The target is RNA polymerase subunit sigma-70 from the Bacillus cereus group.

Target sequence: MKPATFTETVVLYEGMIVNQIKKLGIYQDHEEYYQCGLIGLWYAYERYEEGKGSFPAYAVITVRGYILERHIISERFFVGKKMGEIACEMGMTYYQVRWIYRQALEKMRDSVKG

Starting minibinder sequence: MRKLLHKIYKKISRFLNSLFMKALKIAHEDPSKEKQAIKDAKKIIKEFFAVLLKFIEIIIEIEEEEKQ

In silico complex, binder last:
């Protein structure tokens, strides 16, 4: 069951957001990634429907996805790594990283259209 | 150039986050302003993505010029 307000949700899940950042091996720019986690938590809160399953699990999956997408974008563009380097460092295939990268761009473009 | 662009983006991102958190606090605390505050929060999320896309486009253009 999700909390009655998003502000309450932030208080309850801020530790989870920090934990996802650590699990993804992100050691710099923690504030920036926390902001990404908040956006992910907002989308989980807005999209969750009663009876759809566990809100905590849905929130975790959604937050991790937004942080991961943003991390790949940051490594590619602000650091200047090639996608192969990002894949090697994260223990992923090149095709997984490329797919996540494209999804991230598409989501951003779709968000600005509305 | 990348480091400078990232530093500027971080400052803009911090500002947008402060507005986002403020809007959500208003939506929670003041029922008479809730509808507008939620609308503002949604707009701020769009601004997060719009700003990031603009920086990405700038970096892509720099990379293309460096290949020449």
């Amino acid at each position: 069951m999700k909390p009655a307000t998003f502000t309450e949700t932030v208080v309850l899940y801020e530790g989870m957001i920090v934990n996802q950042i650590k699990k993804l091996g992100i050691y710099q720019d923690h504030e920036e990634y926390y902001q990404c986690g908040l956006i992910g938590l907002w989308y989980a809160y807005e999209r969750y429907e009663e009876g759809k399953g566990s809100f905590p699990a849905y929130a975790v999956i959604t937050v991790r996805g937004y942080i991961l997408e943003r991390h790949i974008i940051s490594e590619r563009f602000f650091v200047g790594k090639k996608m192969g380097e990002i894949a090697c460092e994260m223990g992923m295939t090149y095709y997984q990283v490329r797919w996540i990268y494209r999804q991230a761009l598409e989501k951003m473009r779709d968000s600005v259209k509305g | 150039m990348r480091k400078l662009l990232h530093k500027i983006y971080k400052k803009i991102s911090r500002f947008l986050n402060s507005l986002f958190m403020k809007a959500l606090k208003i939506a929670h605390e003041d029922p008479s302003k809730e509808k507008q505050a939620i609308k503002d929060a949604k707009k701020i999320i769009k601004e997060f993505f719009a700003v990031l896309l603009k920086f990405i486009e700038i970096i892509i253009e720099i990379e293309e010029e460096e290949k020449q």

All structures and binding outcomes here are predictions, with no experimental measurement behind them.

In the binder, F49 rests against the target's I39, Y43, M108 and S111, and I56 against its I73 and F77. Does F49I+I56R give the target a stronger predicted partner than the starting design? No, a far weaker one. The variant cannot be placed reliably, so contacts cannot show which mutation is responsible. The starting sequence remains the working design.

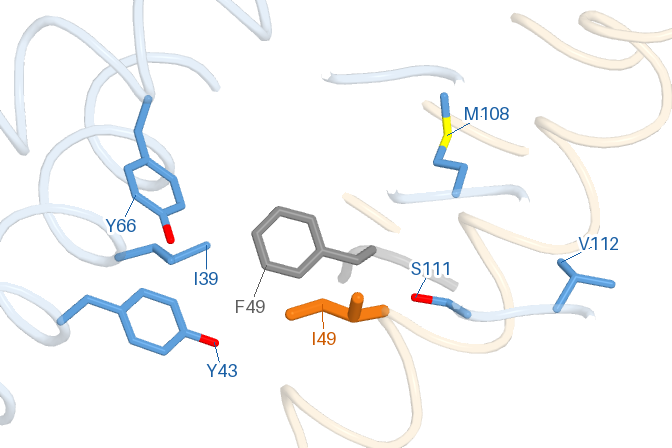
F49I, with the old side chain in gray, the new one in orange, and target residues including I39, Y43 and M108 in blue. Here and below, any dashes link polar atoms that lie close in one sampled model; the text goes by what most predictions agree on, which may be fewer bonds.

Binder L5 grazes target F78, while binder R14 forms a salt bridge with target E31. How would you describe the impact of L5V+R14N on predicted binding? Negative, most likely. Neither new residue keeps a steady contact, and hydrogen bonds to target E32 and Q35 also disappear. Losing the salt bridge may loosen the first helix, though L5V could contribute.

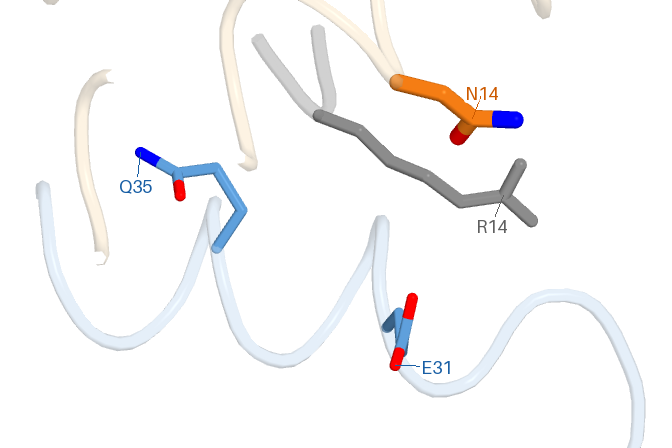
R14N beside target E31 and Q35.

Is F49D, which replaces the ring lying against target I39, Y43, M108 and S111, expected to enhance or reduce affinity? It is expected to enhance it. The aspartate still touches M108 and S111, and adds a hydrogen bond to S111 and a salt bridge with target R70. These polar partners probably repay the lost hydrophobic contact. F49D joins the working design.

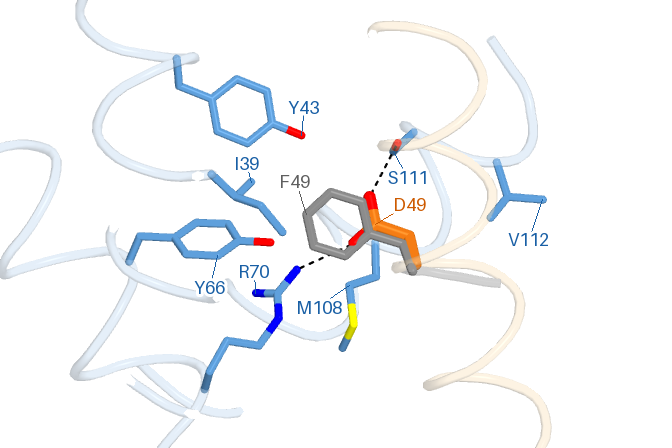
F49D among target residues including R70, M108 and S111.

Binder D49 now pairs with target R70, and binder I56 still meets target I73 and F77. Would D49F+I56W make a stronger predicted partner? No, a much weaker one, with no dependable placement. This variant amounts to the starting design plus I56W, which suggests that tryptophan is too bulky at 56.

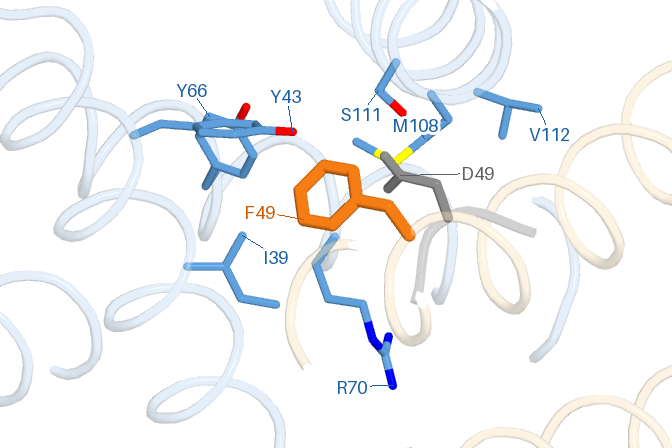
D49F near target Y43, R70, M108 and S111.

Binder L53 lies against target M108 and R109. What does L53K do to modelled binding? The effect is most likely very negative. No convincing complex emerges, perhaps because lysine gives up hydrophobic packing while bringing a positive charge near R109.

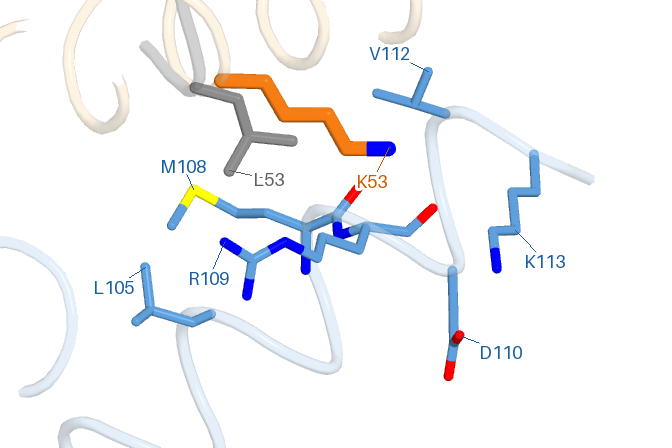
L53K laid onto the earlier design's pose, near target M108, R109 and V112.

Binder F20 contacts target W42, and binder H28 hydrogen-bonds to target T5 and touches T7. Should we expect F20I+H28Y to raise or lower affinity? To lower it sharply. The binder's position becomes uncertain, and either the lost ring at 20 or the larger one at 28 could be the cause.

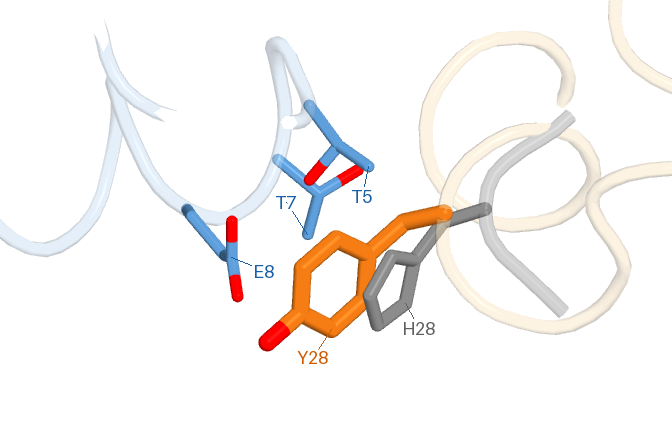
H28Y laid onto the earlier design's pose, beside target T5, T7 and E8.

Binder L24 sits against target F6 and W42, with a backbone hydrogen bond to T7, while binder L53 meets target M108 and R109. Is L24Y+L53Q predicted to be a stronger partner than the working design? No, a far weaker one. There is no reliable arrangement to inspect, but both mutations replace a packed leucine with something more polar, which may suit neither patch.

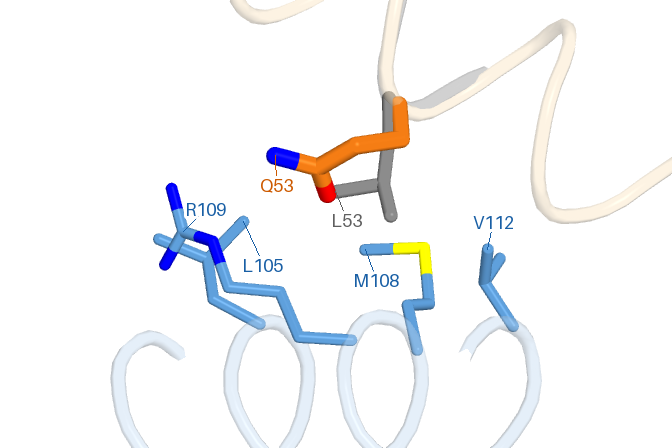
L53Q laid onto the earlier design's pose, with target L105, M108, R109 and V112.

Binder R2 hydrogen-bonds to the backbone of target F77 and touches F78 and G80, despite the like charge of target R76 nearby. Binder K42 lies on target W42 and pairs with target E46. How would you judge the impact of R2T+K42Y on predicted binding? Strongly negative, most likely. The threonine only brushes F77 and F78, and the tyrosine keeps W42 but cannot form the salt bridge. Hydrogen bonds to target T5, E32 and Q35 also vanish, suggesting a disturbance along the first helix.

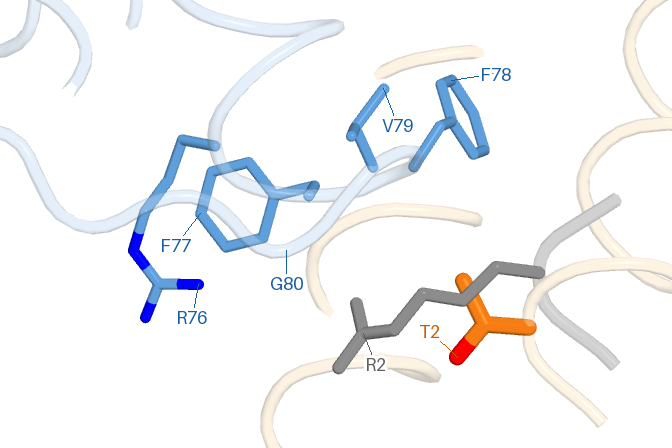
R2T beside the target stretch from R76 to G80.

Binder F20 touches target W42, and binder E63 forms a salt bridge with target R76. Is F20K+E63A expected to be affinity-enhancing or affinity-reducing? The prediction is a large reduction, with no trustworthy placement. Putting a charge on an aromatic patch and deleting a charge pair could each be costly.

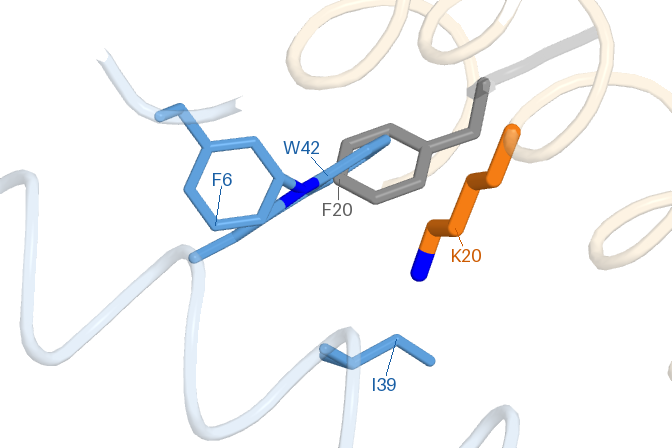
F20K with target F6, I39 and W42.

F20H+I56Q changes the residues facing target W42 and the target's I73 and F77, respectively. Does it yield a stronger predicted partner? No, a much weaker one. The complex is too uncertain to read contacts from, although both mutations plausibly make hydrophobic contact points too polar.

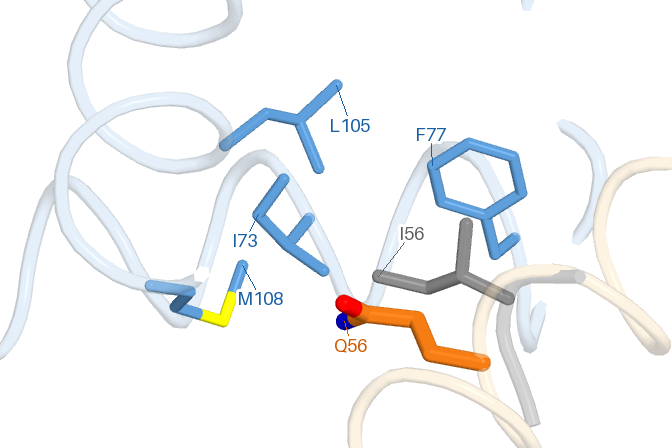
I56Q laid onto the earlier design's pose, with target I73, F77, L105 and M108.

Binder R2 bonds to the backbone of target F77, while binder H6 hydrogen-bonds to target E32 and leans on F78. What impact would you predict for R2I+H6I on binding? A very negative one, most likely. The isoleucine at 6 still reaches F78, but the one at 2 has no lasting contact. Elsewhere, new packing appears at target T5, F6 and L38, while the bonds to target E31 and Q35 are lost. Hydrophobic side chains apparently cannot replace the polar links at this end.

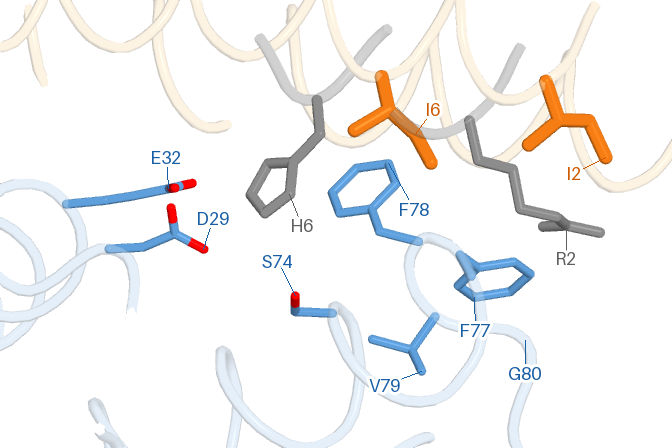
R2I+H6I near target E32, F77, F78 and G80.

Binder H28 hydrogen-bonds to target T5, and binder L53 rests on target M108 and R109. Is H28F+L53F expected to enhance or reduce affinity? It is expected to reduce it greatly, and no clear binding mode remains. Phenylalanine cannot make histidine's hydrogen bond and may crowd position 53, but the two effects cannot be separated.

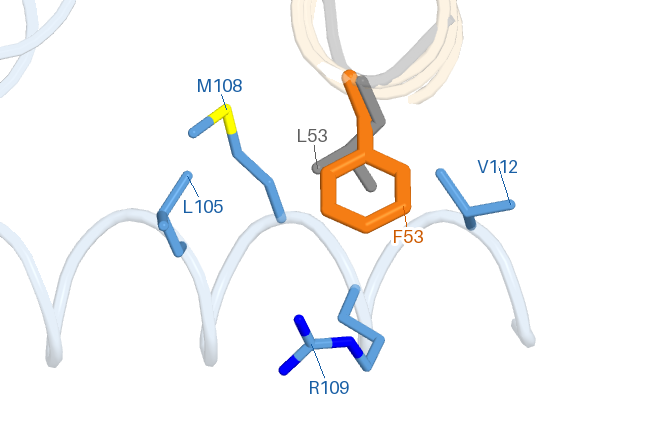
L53F among target L105, M108, R109 and V112.

Binder L5 makes only glancing contact with target F78. Does L5Q give the target a stronger predicted partner? No, a far weaker one. Glutamine grazes F78 just as leucine does, so the contacts do not explain the result.

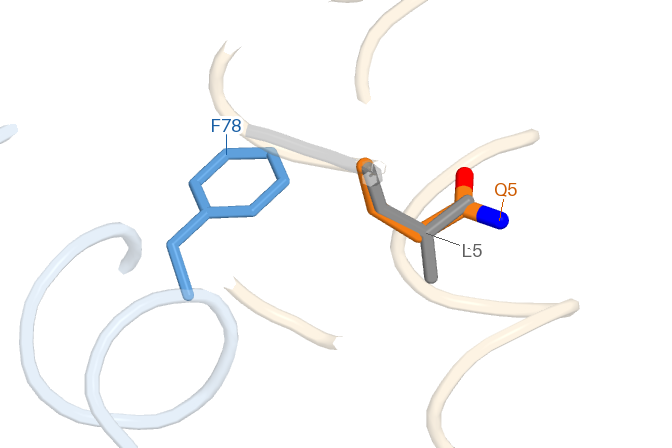
L5Q beside target F78.

Binder R2 bonds to the backbone of target F77 near R76, and binder F55 presses on target F78. How would you describe the impact of R2D+F55P on modelled binding? Severely negative, most likely, with no credible placement. Aspartate might suit the charge of R76, but it gives up arginine's reach, and proline probably disrupts the second helix.

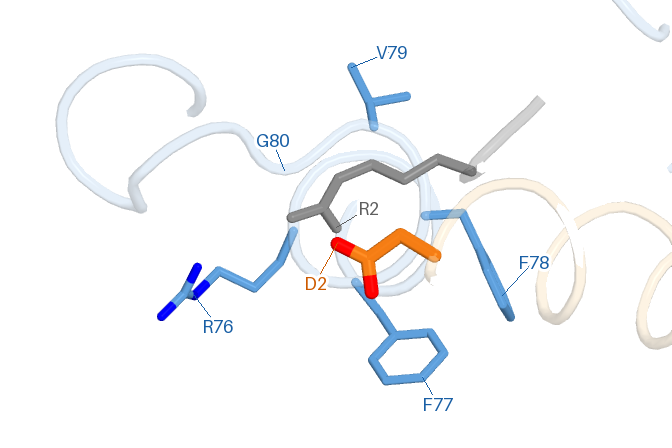
R2D near target R76, F77, F78 and G80.

Binder I38 just reaches target E46, and binder A41 has no consistent target contact. Should we expect I38N+A41F to raise or lower affinity? To raise it. The asparagine touches and hydrogen-bonds to target W42, while the phenylalanine settles against target F6 and W42. Fuller coverage of this aromatic patch seems to outweigh the loss of hydrogen bonds to target E32 and Q35. Neither mutation can be credited alone, and both enter the working design.

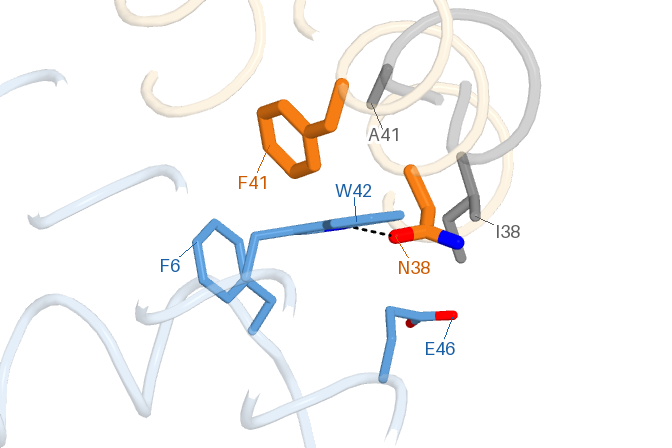
I38N+A41F with target F6, W42 and E46.

Binder L5 still skims target F78, and binder L53 now contacts target M108, R109 and V112. Would L5A+L53Q make a stronger predicted partner? No, a weaker one. Alanine retains the faint F78 contact, but glutamine hardly engages leucine's partners, and binder N38 loses its hydrogen bond to target W42. Poorer packing at 53 is a plausible cause, though position 5 has also proved sensitive.

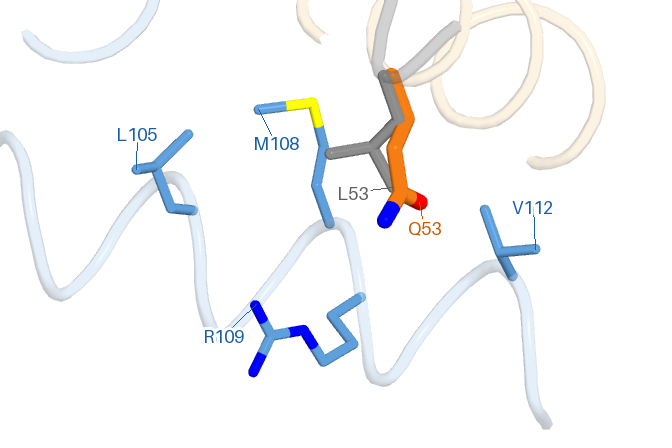
L53Q facing target L105, M108, R109 and V112.

Binder F20 now lies against target F6, Q35 and L38, and binder K46 against target S111 and V112. What is the impact of F20N+K46S on predicted binding? Strongly negative, most likely. Serine gains a hydrogen bond to the backbone of S111, but asparagine holds no steady contact. The new bond probably cannot make up for the missing ring.

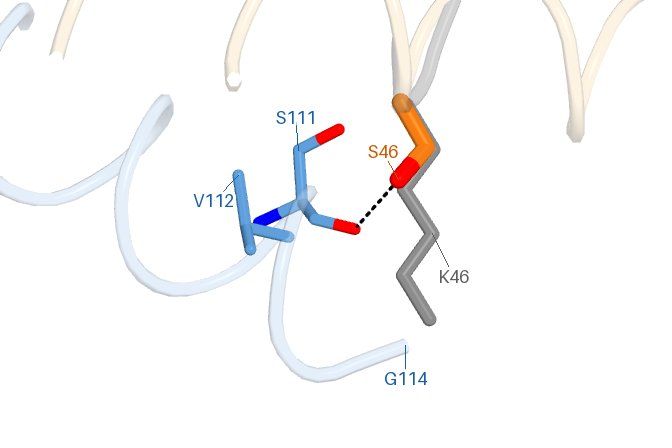
K46S beside target S111, V112 and G114.

Binder F48 contacts target Q35 and I39, and binder I60 contacts target F77. Is F48K+I60K expected to be affinity-enhancing or affinity-reducing? It is expected to be enhancing, and both mutations are kept. The lysines still touch I39 and F77, presumably through their hydrocarbon stems, although binder K60 approaches the like charge of target R109. Binder M21 gains contact with target L38, and binder K46 hydrogen-bonds to the backbone of target V112. Those adjustments may explain the gain, since the lysines' own contacts do not.

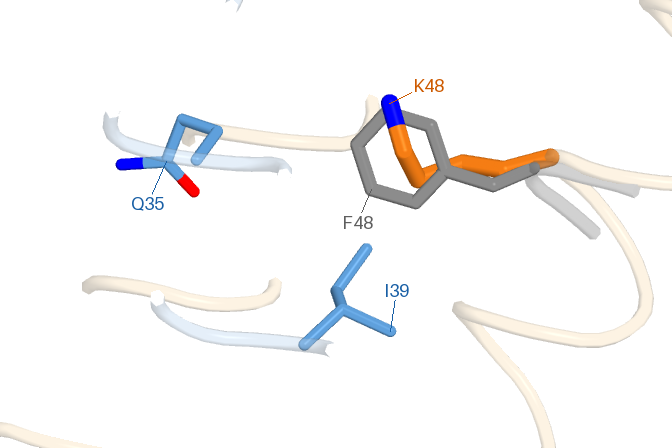
F48K with target Q35 and I39.

The best design overall carries I38N+A41F+F48K+D49 in place of F49, along with I60K. Its interface is confidently modelled, and it is predicted to bind far better than the starting design.

Final sequence: MRKLLHKIYKKISRFLNSLFMKALKIAHEDPSKEKQANKDFKKIIKEKDAVLLKFIEIIKEIEEEEKQ

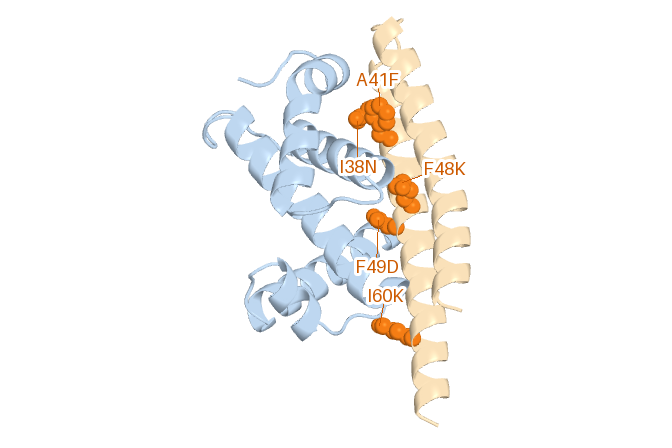
The final complex, with the target in pale blue, the binder in pale orange, and side chains that differ from the start as orange spheres.

For this target, the predictions favor hydrophobic packing supported by well-placed polar groups. The target patch around F6, L38 and W42 is best covered by binder F20, L24 and F41, with N38 supplying a hydrogen bond. The target surface formed by I73, F77, F78 and M108 takes binder L52, L53, F55, I56 and I59, with medium-sized aliphatic side chains preferred at 53 and 56. Position 49 favors aspartate, which reaches target R70 and S111, while 48 and 60 accept lysines when changed together.

The predictions also favor keeping binder R2 for its bond to the backbone of target F77, and L5 despite its slight contact. Binder H28 and E63 are reasonable to retain, though neither is tested alone. They argue against charged, polar or aromatic replacements at 53 and 56, giving up phenylalanine at 20, and proline within the second helix. Much of that evidence comes from paired mutations, so the clearest single-position preferences are leucine at 5, aspartate at 49 and leucine at 53.